Designing a minibinder against a JetD domain protein

The surface covered by the binder combined β-strands, neighboring helices and connecting loops, with both hydrophobic and charged side chains. It belonged to a bacterial Wadjet anti-phage system protein, a JetD domain-containing protein, of which the sequence here may be one domain.

Target sequence: MYIFCHGYFTPKEVYFLKKLSLIVSKECEFLHWGDMDFGGISIFLFIKDRIFEKLMPYRMGVADFEEALKKDAGIPLKASTREKLQKKDAGLLTELKEAILESDKTIEQERLL

The 78-residue starting binder: MPPPRSAEELFRQIKELAEELGDDARFYLVNEDNNAYIVIDGSYFGIVPIVDGKPRVYILDPKDLRRAARRIIRLLQQ

Predicted starting complex, target first:
Amino acid sequence: MYIFCHGYFTPKEVYFLKKLSLIVSKECEFLHWGDMDFGGISIFLFIKDRIFEKLMPYRMGVADFEEALKKDAGIPLKASTREKLQKKDAGLLTELKEAILESDKTIEQERLL
Amino acid sequence: MPPPRSAEELFRQIKELAEELGDDARFYLVNEDNNAYIVIDGSYFGIVPIVDGKPRVYILDPKDLRRAARRIIRLLQQ
């Protein structure tokens, strides 16, 4: 099942998605594929914390990030978000956060399509 | 409740859930190439395939949902 997110989910959508998790099998994998930037990290953490505790990142690892940079898909990390990202506890995406800060680059998912 | 074994069974369960909630969320079933697709509330949509017999939920957040959605799905099915 593919769920397309347009920013953060509303409280109504959060409730629906929690109920959906009860319909699917307990062996079902929950995967998030988003932008490799502050926004994408923040959305992942929100969904994992509030909706799907077993959510895992998909193609949002350091290897995926470095491959995208080799393909010249990186765009500059905005100065306005750098400090916010440094302070963010990124959980499972901590290594990605560090790679973004070190390279000063972000990757929009659509550039990899 | 046992896990669905087909896209049609999964869509039926999702439809019942949406009706139970009394929600304005709209979902539409599109059956293409043994994949089932759900559009949830005009601004968001989920797509529900039964791939390799193991159910997966992909949460996708492209900035241009209409244009990117089909391309993302094709990449995930490869």

All structures were modeled, so every effect on binding is a prediction rather than a measurement. Each step made one or more swaps in the running best, initially the starting binder, and was compared with it.

Step 1. L17I, R56Y and D64L together were predicted to weaken binding and were dropped. They changed side-chain branching in the binder's first helix and removed charges from its fourth strand and a loop. Neither this variant nor the starting binder could be placed reliably on the target, so contacts offered no explanation.

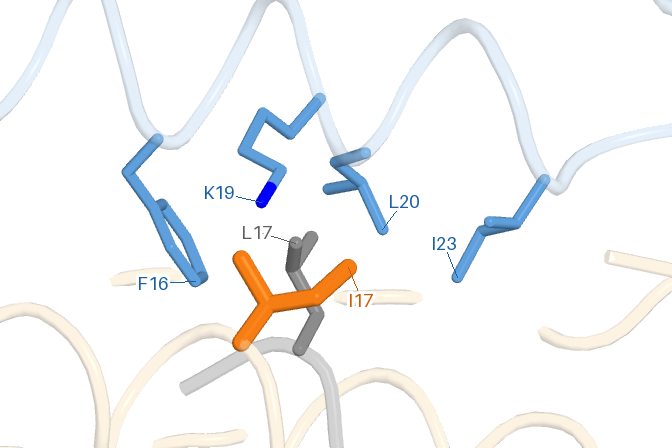
The L17I swap near target Phe16, Lys19, Leu20 and Ile23, with the old side chain gray, the new one orange and target residues blue. In every panel, a dashed line is a polar contact in that particular model; the text goes by what most predictions agree on, which may be fewer bonds.

Step 2. P55R and I59L also weakened predicted binding, and the starting binder stayed. A loop proline became a flexible, positive arginine, and the fourth strand lost a β-branched residue. The binder's placement remained too uncertain to interpret.

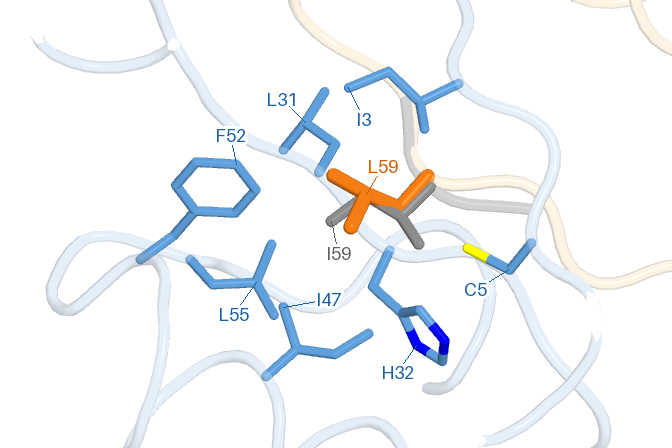
The I59L swap with target Ile3, Leu31, Ile47, Phe52 and Leu55.

Step 3. I14L, P55Q and A68D were predicted to strengthen binding and became part of the running best. The binder now had a credible position. Its Leu14, in the first helix, met target Phe16. Its Gln55 lay against target Cys28, hydrogen-bonded to the backbone of Ser25 and paired backbones with Glu29. Its Asp68, in the second helix, touched target Leu113 but sat near the like-charged Glu110. Glutamine supplies a backbone NH that proline lacks, but so did arginine in step 2, and no single swap could be credited.

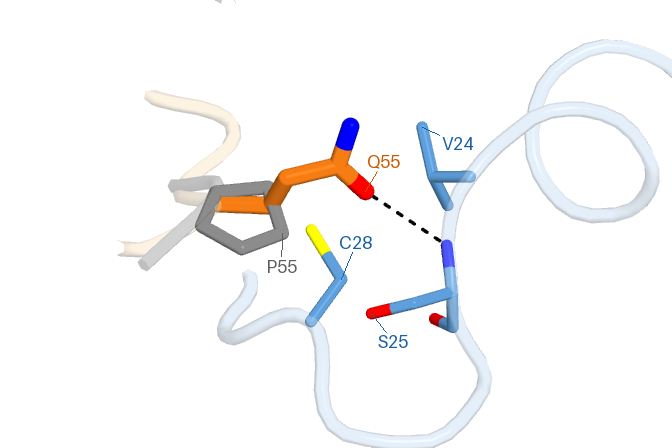
The P55Q swap with target Val24, Ser25 and Cys28.

Step 4. Y58Q was predicted to weaken binding sharply and was discarded. In the fourth strand, the binder's Tyr58 had formed backbone hydrogen bonds with target Met1 and Ile3, while its ring rested against the target's Tyr2, Leu31 and Tyr58. With glutamine, no dependable complex emerged. A smaller polar side chain probably could not replace the ring on this hydrophobic patch.

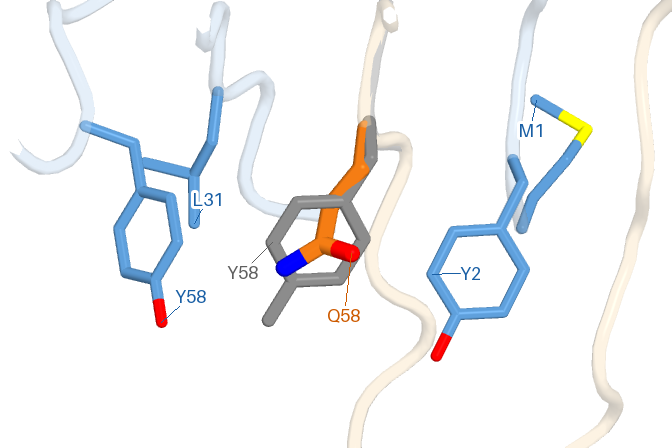
The Y58Q swap with the target's Met1, Tyr2, Leu31 and Tyr58.

Step 5. V48F left predicted binding about the same and was not kept. In the binder's third strand, Val48 had touched target Tyr2 and hydrogen-bonded to its backbone. Phenylalanine instead reached target Met1, Ile3 and Phe16, while binder Leu14 lost Phe16. The gains and losses may have canceled.

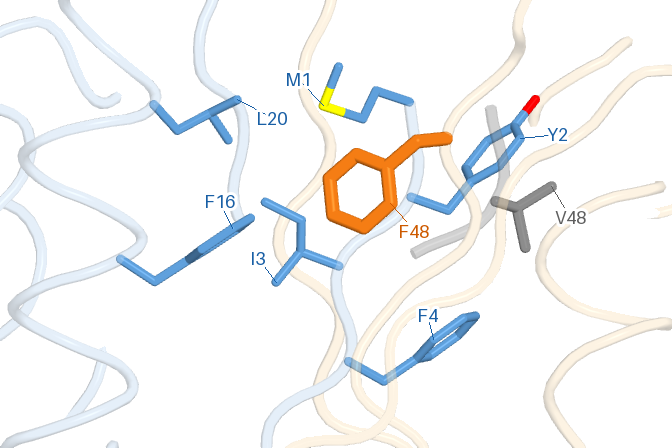
The V48F swap with target Met1, Tyr2, Ile3 and Phe16.

Step 6. L17A, Y58M and L60P were predicted to weaken binding greatly, and all were dropped. The binder's Leu17 had covered target Phe16, Lys19 and Ile23. Its Leu60, in the fourth strand, had contacted target Tyr2 and Phe4 and paired backbones with Ile3 and Cys5. The variant had no reliable placement. Shortening Leu17, removing the ring at 58 or introducing a proline unable to donate a backbone hydrogen bond could each have contributed.

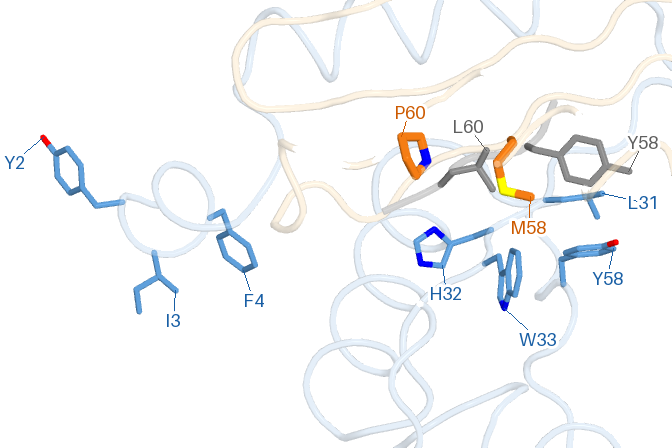
The Y58M and L60P swaps with the target's Tyr2, Ile3, Phe4, Leu31 and Tyr58.

Step 7. With F45L and Y58W, binding was predicted to weaken, so the running best stood. The binder's Trp58 preserved the tyrosine's contacts. Its Phe45, in the third strand, had nestled among target Ile3, Cys5, Glu13 and Phe16, whereas leucine only grazed Tyr2, Ile3 and Phe4. Binder residues 46 and 48 also lost backbone bonds to the target. This pointed to position 45, although the swaps were not separated.

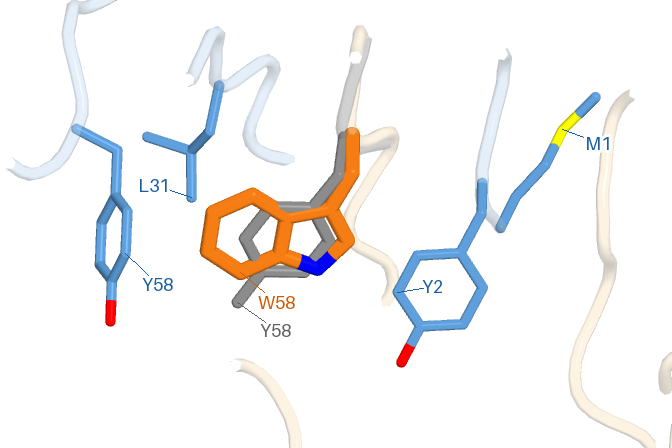
The Y58W swap with the target's Met1, Tyr2, Leu31 and Tyr58.

Step 8. Y44F and G46L were predicted to strengthen binding and were carried forward. Both lay in the binder's third strand. Phe44 settled against target His6, which tyrosine had only brushed. Leu46 kept glycine's backbone bond to target Phe4 and added side-chain contact with it. Leucine also suits a strand better than glycine does. Together these effects may have outweighed losses elsewhere, including hydrogen bonds to target Trp33 and Gly7.

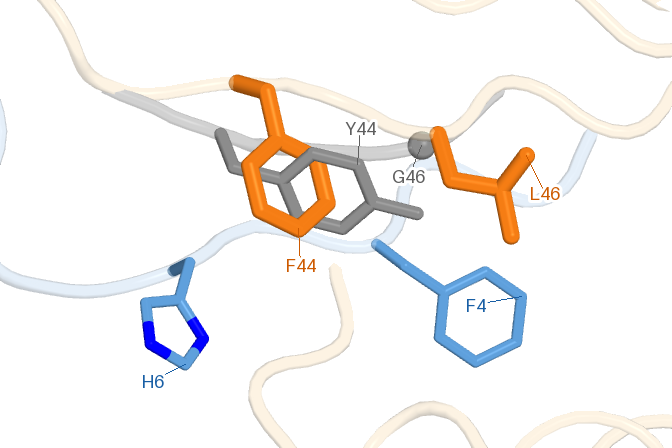
The G46L and Y44F swaps with target Phe4 and His6.

Step 9. V48F, tried on the new running best, was predicted to weaken binding and was set aside. The binder's Val48 now touched target Phe4 as well as Tyr2. Phenylalanine lost the backbone bond to Tyr2 and only skimmed target Met1 and Tyr2. The ring displaced valine's contacts both here and in step 5, but this time apparently found little in return.

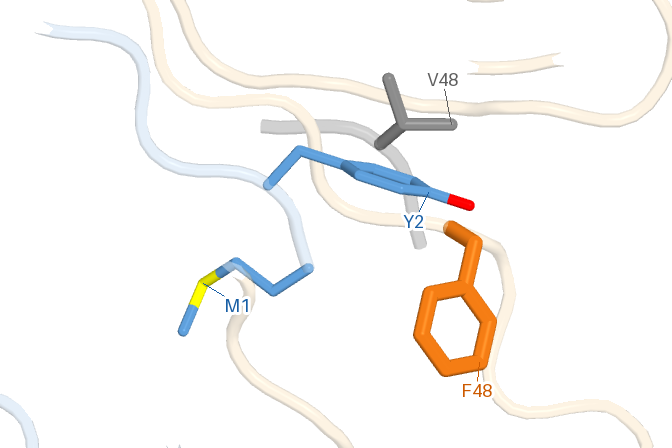
The V48F swap with target Met1 and Tyr2, the old binder laid onto the new pose.

Step 10. Q13E made no clear difference to predicted binding and was not adopted. In the binder's first helix, glutamine and glutamate both leaned on target Ile23. The contact probably depended on their similar shape and little on charge.

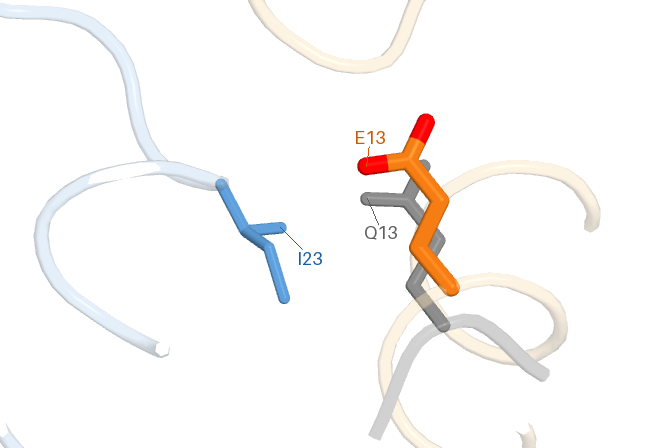
The Q13E swap with target Ile23.

Step 11. F45Y and V57E were predicted to weaken binding severely and were discarded. The binder's Phe45 had filled a pocket formed by target Ile3, Cys5, Phe9, Glu13, Phe16 and Leu17. Its Val57, in the fourth strand, had touched target Ile3 and Phe30 and paired backbones with Glu29 and Leu31. The modeled complex became unreliable. Burying a hydroxyl or a charge without a partner is costly, so either swap could have been responsible.

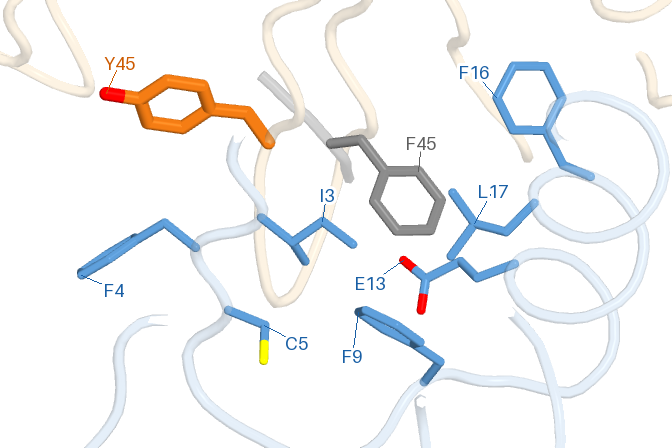
The F45Y swap with target Ile3, Cys5, Phe9, Glu13, Phe16 and Leu17.

Step 12. I47V and L60D brought another large predicted weakening of binding, and neither was kept. The binder's Ile47, in the third strand, had touched target Met1, and its Leu60 had lain against target Tyr2 and Phe4. The variant could not be positioned with confidence. A charge beside those rings seemed more disruptive than one missing methyl group, but that was not tested separately.

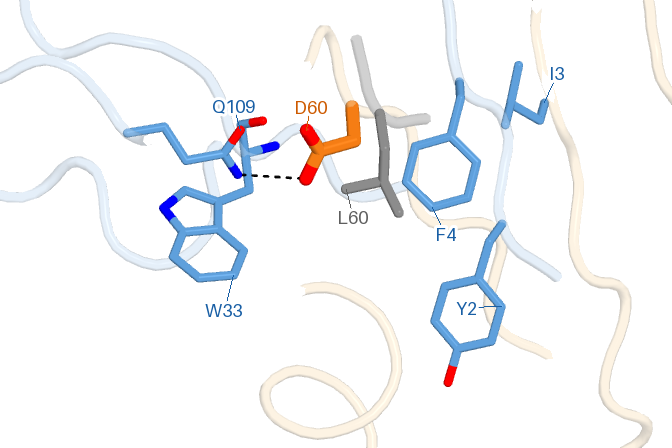
The L60D swap with target Tyr2, Ile3, Phe4 and Trp33.

Step 13. Q55W and K63R, both in binder loops, were predicted to weaken binding and were dropped. Trp55 retained the contacts with target Cys28 and Glu29, and Arg63 preserved lysine's salt bridge to target Glu108. Binder Phe45 lost touch with target Cys5, but such small changes did not clearly explain the result.

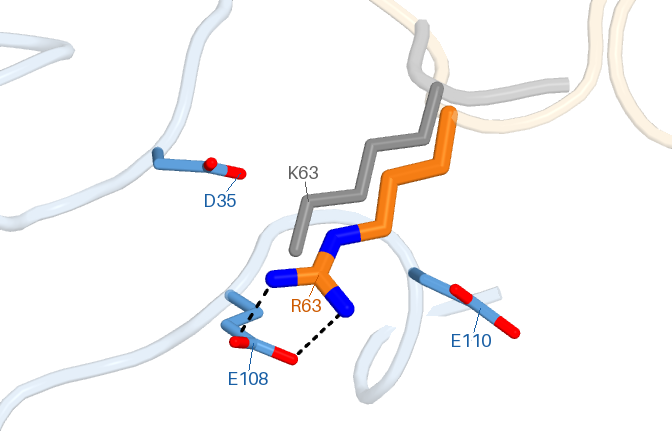
The K63R swap with target Asp35, Glu108 and Glu110.

Step 14. Predicted binding held about level with Y58F and P62T, and the running best was unchanged. The binder's Phe58 reproduced the tyrosine's contacts, suggesting that the ring mattered more than the hydroxyl. In the following loop, Thr62 exchanged proline's contact with target Phe4 for a backbone hydrogen bond to target His6, while binder Lys63 lost its salt bridge.

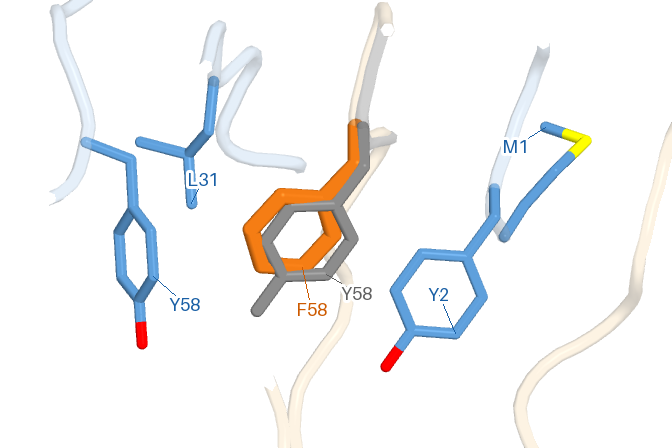
The Y58F swap with the target's Met1, Tyr2, Leu31 and Tyr58.

Step 15. I59V and L75A were predicted to strengthen binding and entered the running best. The binder's Val59 kept its backbone bonds to target Leu31 and His32 and its contact with Phe52, trading target Ile3 for Ile47 and Leu55. In the second helix, Ala75 gave up target Leu113 but retained Trp33 and a backbone bond to Arg59. Binder Ile72 also reached target Gln109. The smaller side chains may have allowed a closer fit, though their separate effects were unknown.

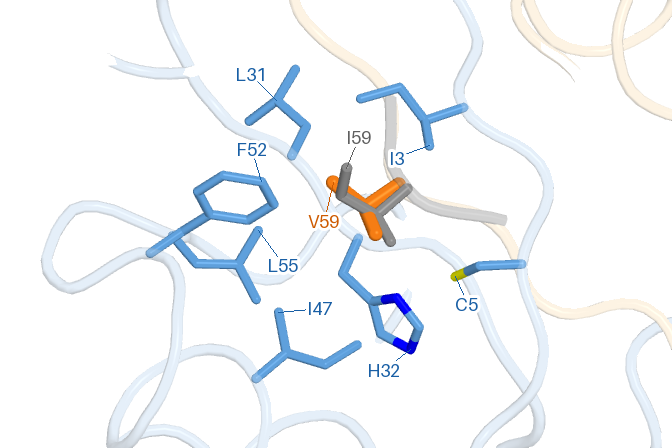
The I59V swap with target Ile3, Leu31, His32, Ile47, Phe52 and Leu55.

Step 16. P4A, D41L and V48W were predicted to weaken binding and were left behind. Near the binder's N-terminus, Ala4 replaced proline's contact with target Ile23 with a backbone bond. The binder's loop residue Asp41 had hydrogen-bonded to target Thr10 and touched Lys12, whereas leucine met Phe16 instead. Binder Trp48 touched only target Met1, losing valine's hold on Tyr2 and Phe4. Both the lost polar contact and the disturbed strand pairing were plausible causes.

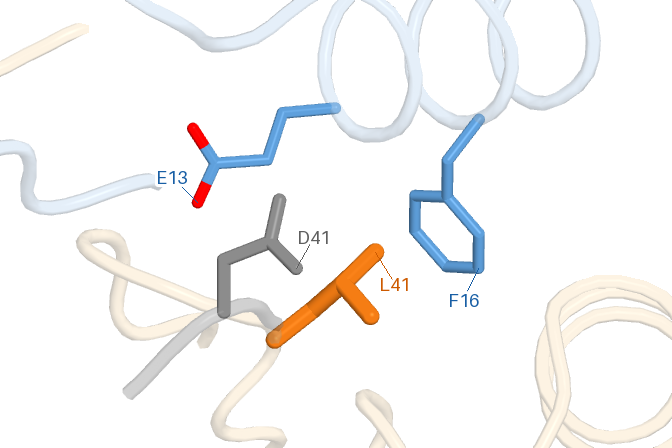
The D41L swap with target Glu13 and Phe16, the old binder laid onto the new pose.

Step 17. Y37I alone was predicted to strengthen binding and was retained. Neither residue, in the binder's second strand, made lasting contact with the target, so the interface did not explain the gain. Isoleucine might have supported the binder's own fold.

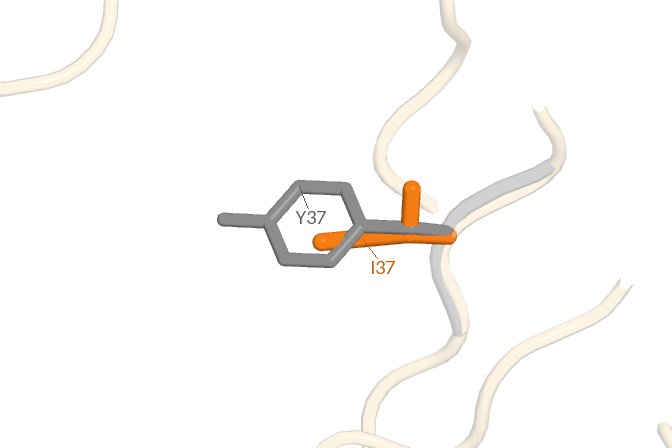
The Y37I swap, with no target residue close enough to be drawn.

Step 18. F11L, Y28A and D41L were predicted to weaken binding greatly and were discarded. Binder positions 11 and 28, in the first helix and first strand, stayed clear of the target, but losing their rings may have loosened the fold. Leu41 again abandoned target Thr10 and Lys12 for Phe16, and binder Asp24 lost contact with Lys12. As in step 16, the share due to D41L was unresolved.

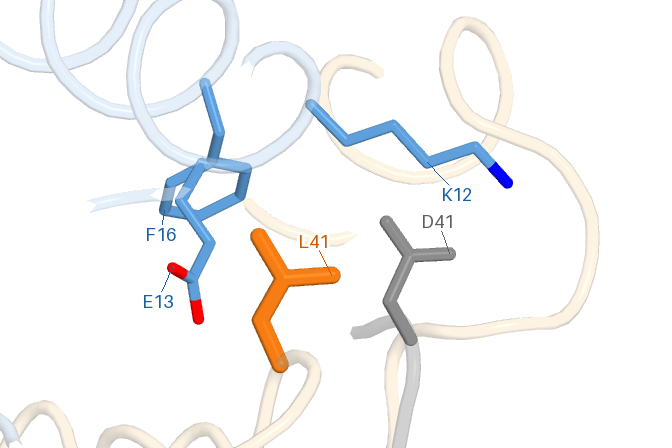
The D41L swap with target Lys12, Glu13 and Phe16, the old binder laid onto the new pose.

Step 19. For I40Y and I72V, the prediction was much weaker binding, so neither was kept. In the binder's second strand, Tyr40 still met target Lys12 and Glu13 but lost isoleucine's contact with Phe16. In the second helix, Val72 kept target Phe4, Trp33 and Leu113 but lost Gln109. Binder Leu21, Asp24 and Asp41 also lost interactions with target Tyr15, Lys12 and Thr10, respectively, suggesting that the bulkier tyrosine had disturbed that region.

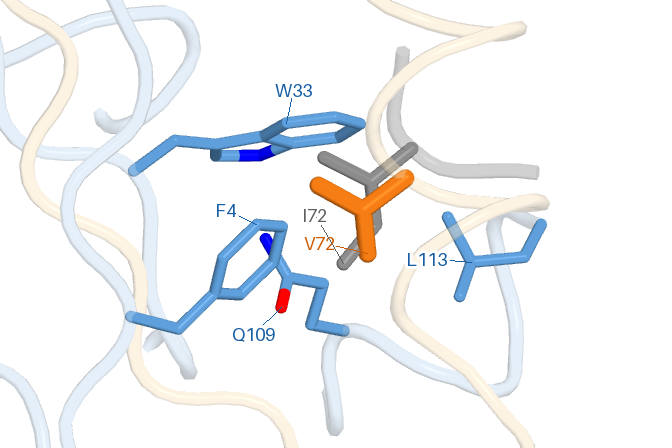
The I72V swap with target Phe4, Trp33, Gln109 and Leu113.

The overall best design came from step 17 and carried I14L, Y37I, Y44F, G46L, P55Q, I59V, A68D and L75A. It had a confidently modeled interface and was predicted to bind far more strongly than the starting binder.

Final sequence: MPPPRSAEELFRQLKELAEELGDDARFYLVNEDNNAIIVIDGSFFLIVPIVDGKQRVYVLDPKDLRRDARRIIRALQQ

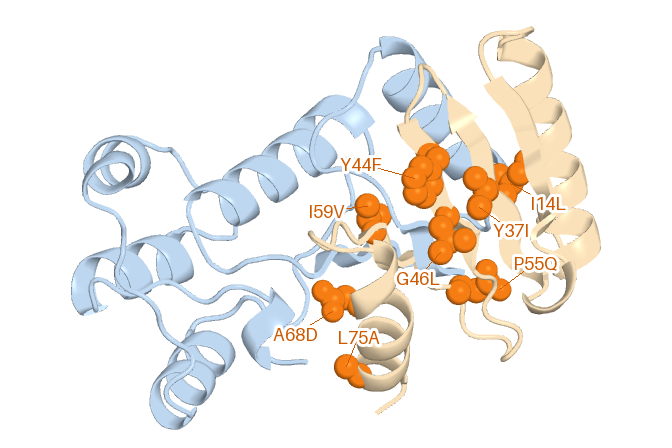
The whole final complex, with the target pale blue, the binder pale orange and side chains that differ from the start shown as orange spheres.

For this target, the predictions favored strand pairing backed by well-fitted hydrophobic side chains. Binder residues 46, 48 and 55–60 formed backbone bonds along target residues 1–5 and 29–32. The clearest side-chain preferences were an aromatic ring at binder position 58 and compact valine at 48. Evidence from combined swaps also favored Phe45 in the pocket by target Phe16, with Ile40, Leu46, Val57, Val59, Leu60 and Ile72 providing further hydrophobic contact. Around these, binder Asp41 hydrogen-bonded to target Thr10, while binder Asp24, Lys63 and Arg67 met opposite charges on target Lys12, Glu108 and Glu110. The predictions argued for avoiding glutamine at binder position 58 and large rings at 48 and, less certainly, charges at 57 or 60, proline in the pairing strand, leucine at 41 and tyrosine at 40 or 45.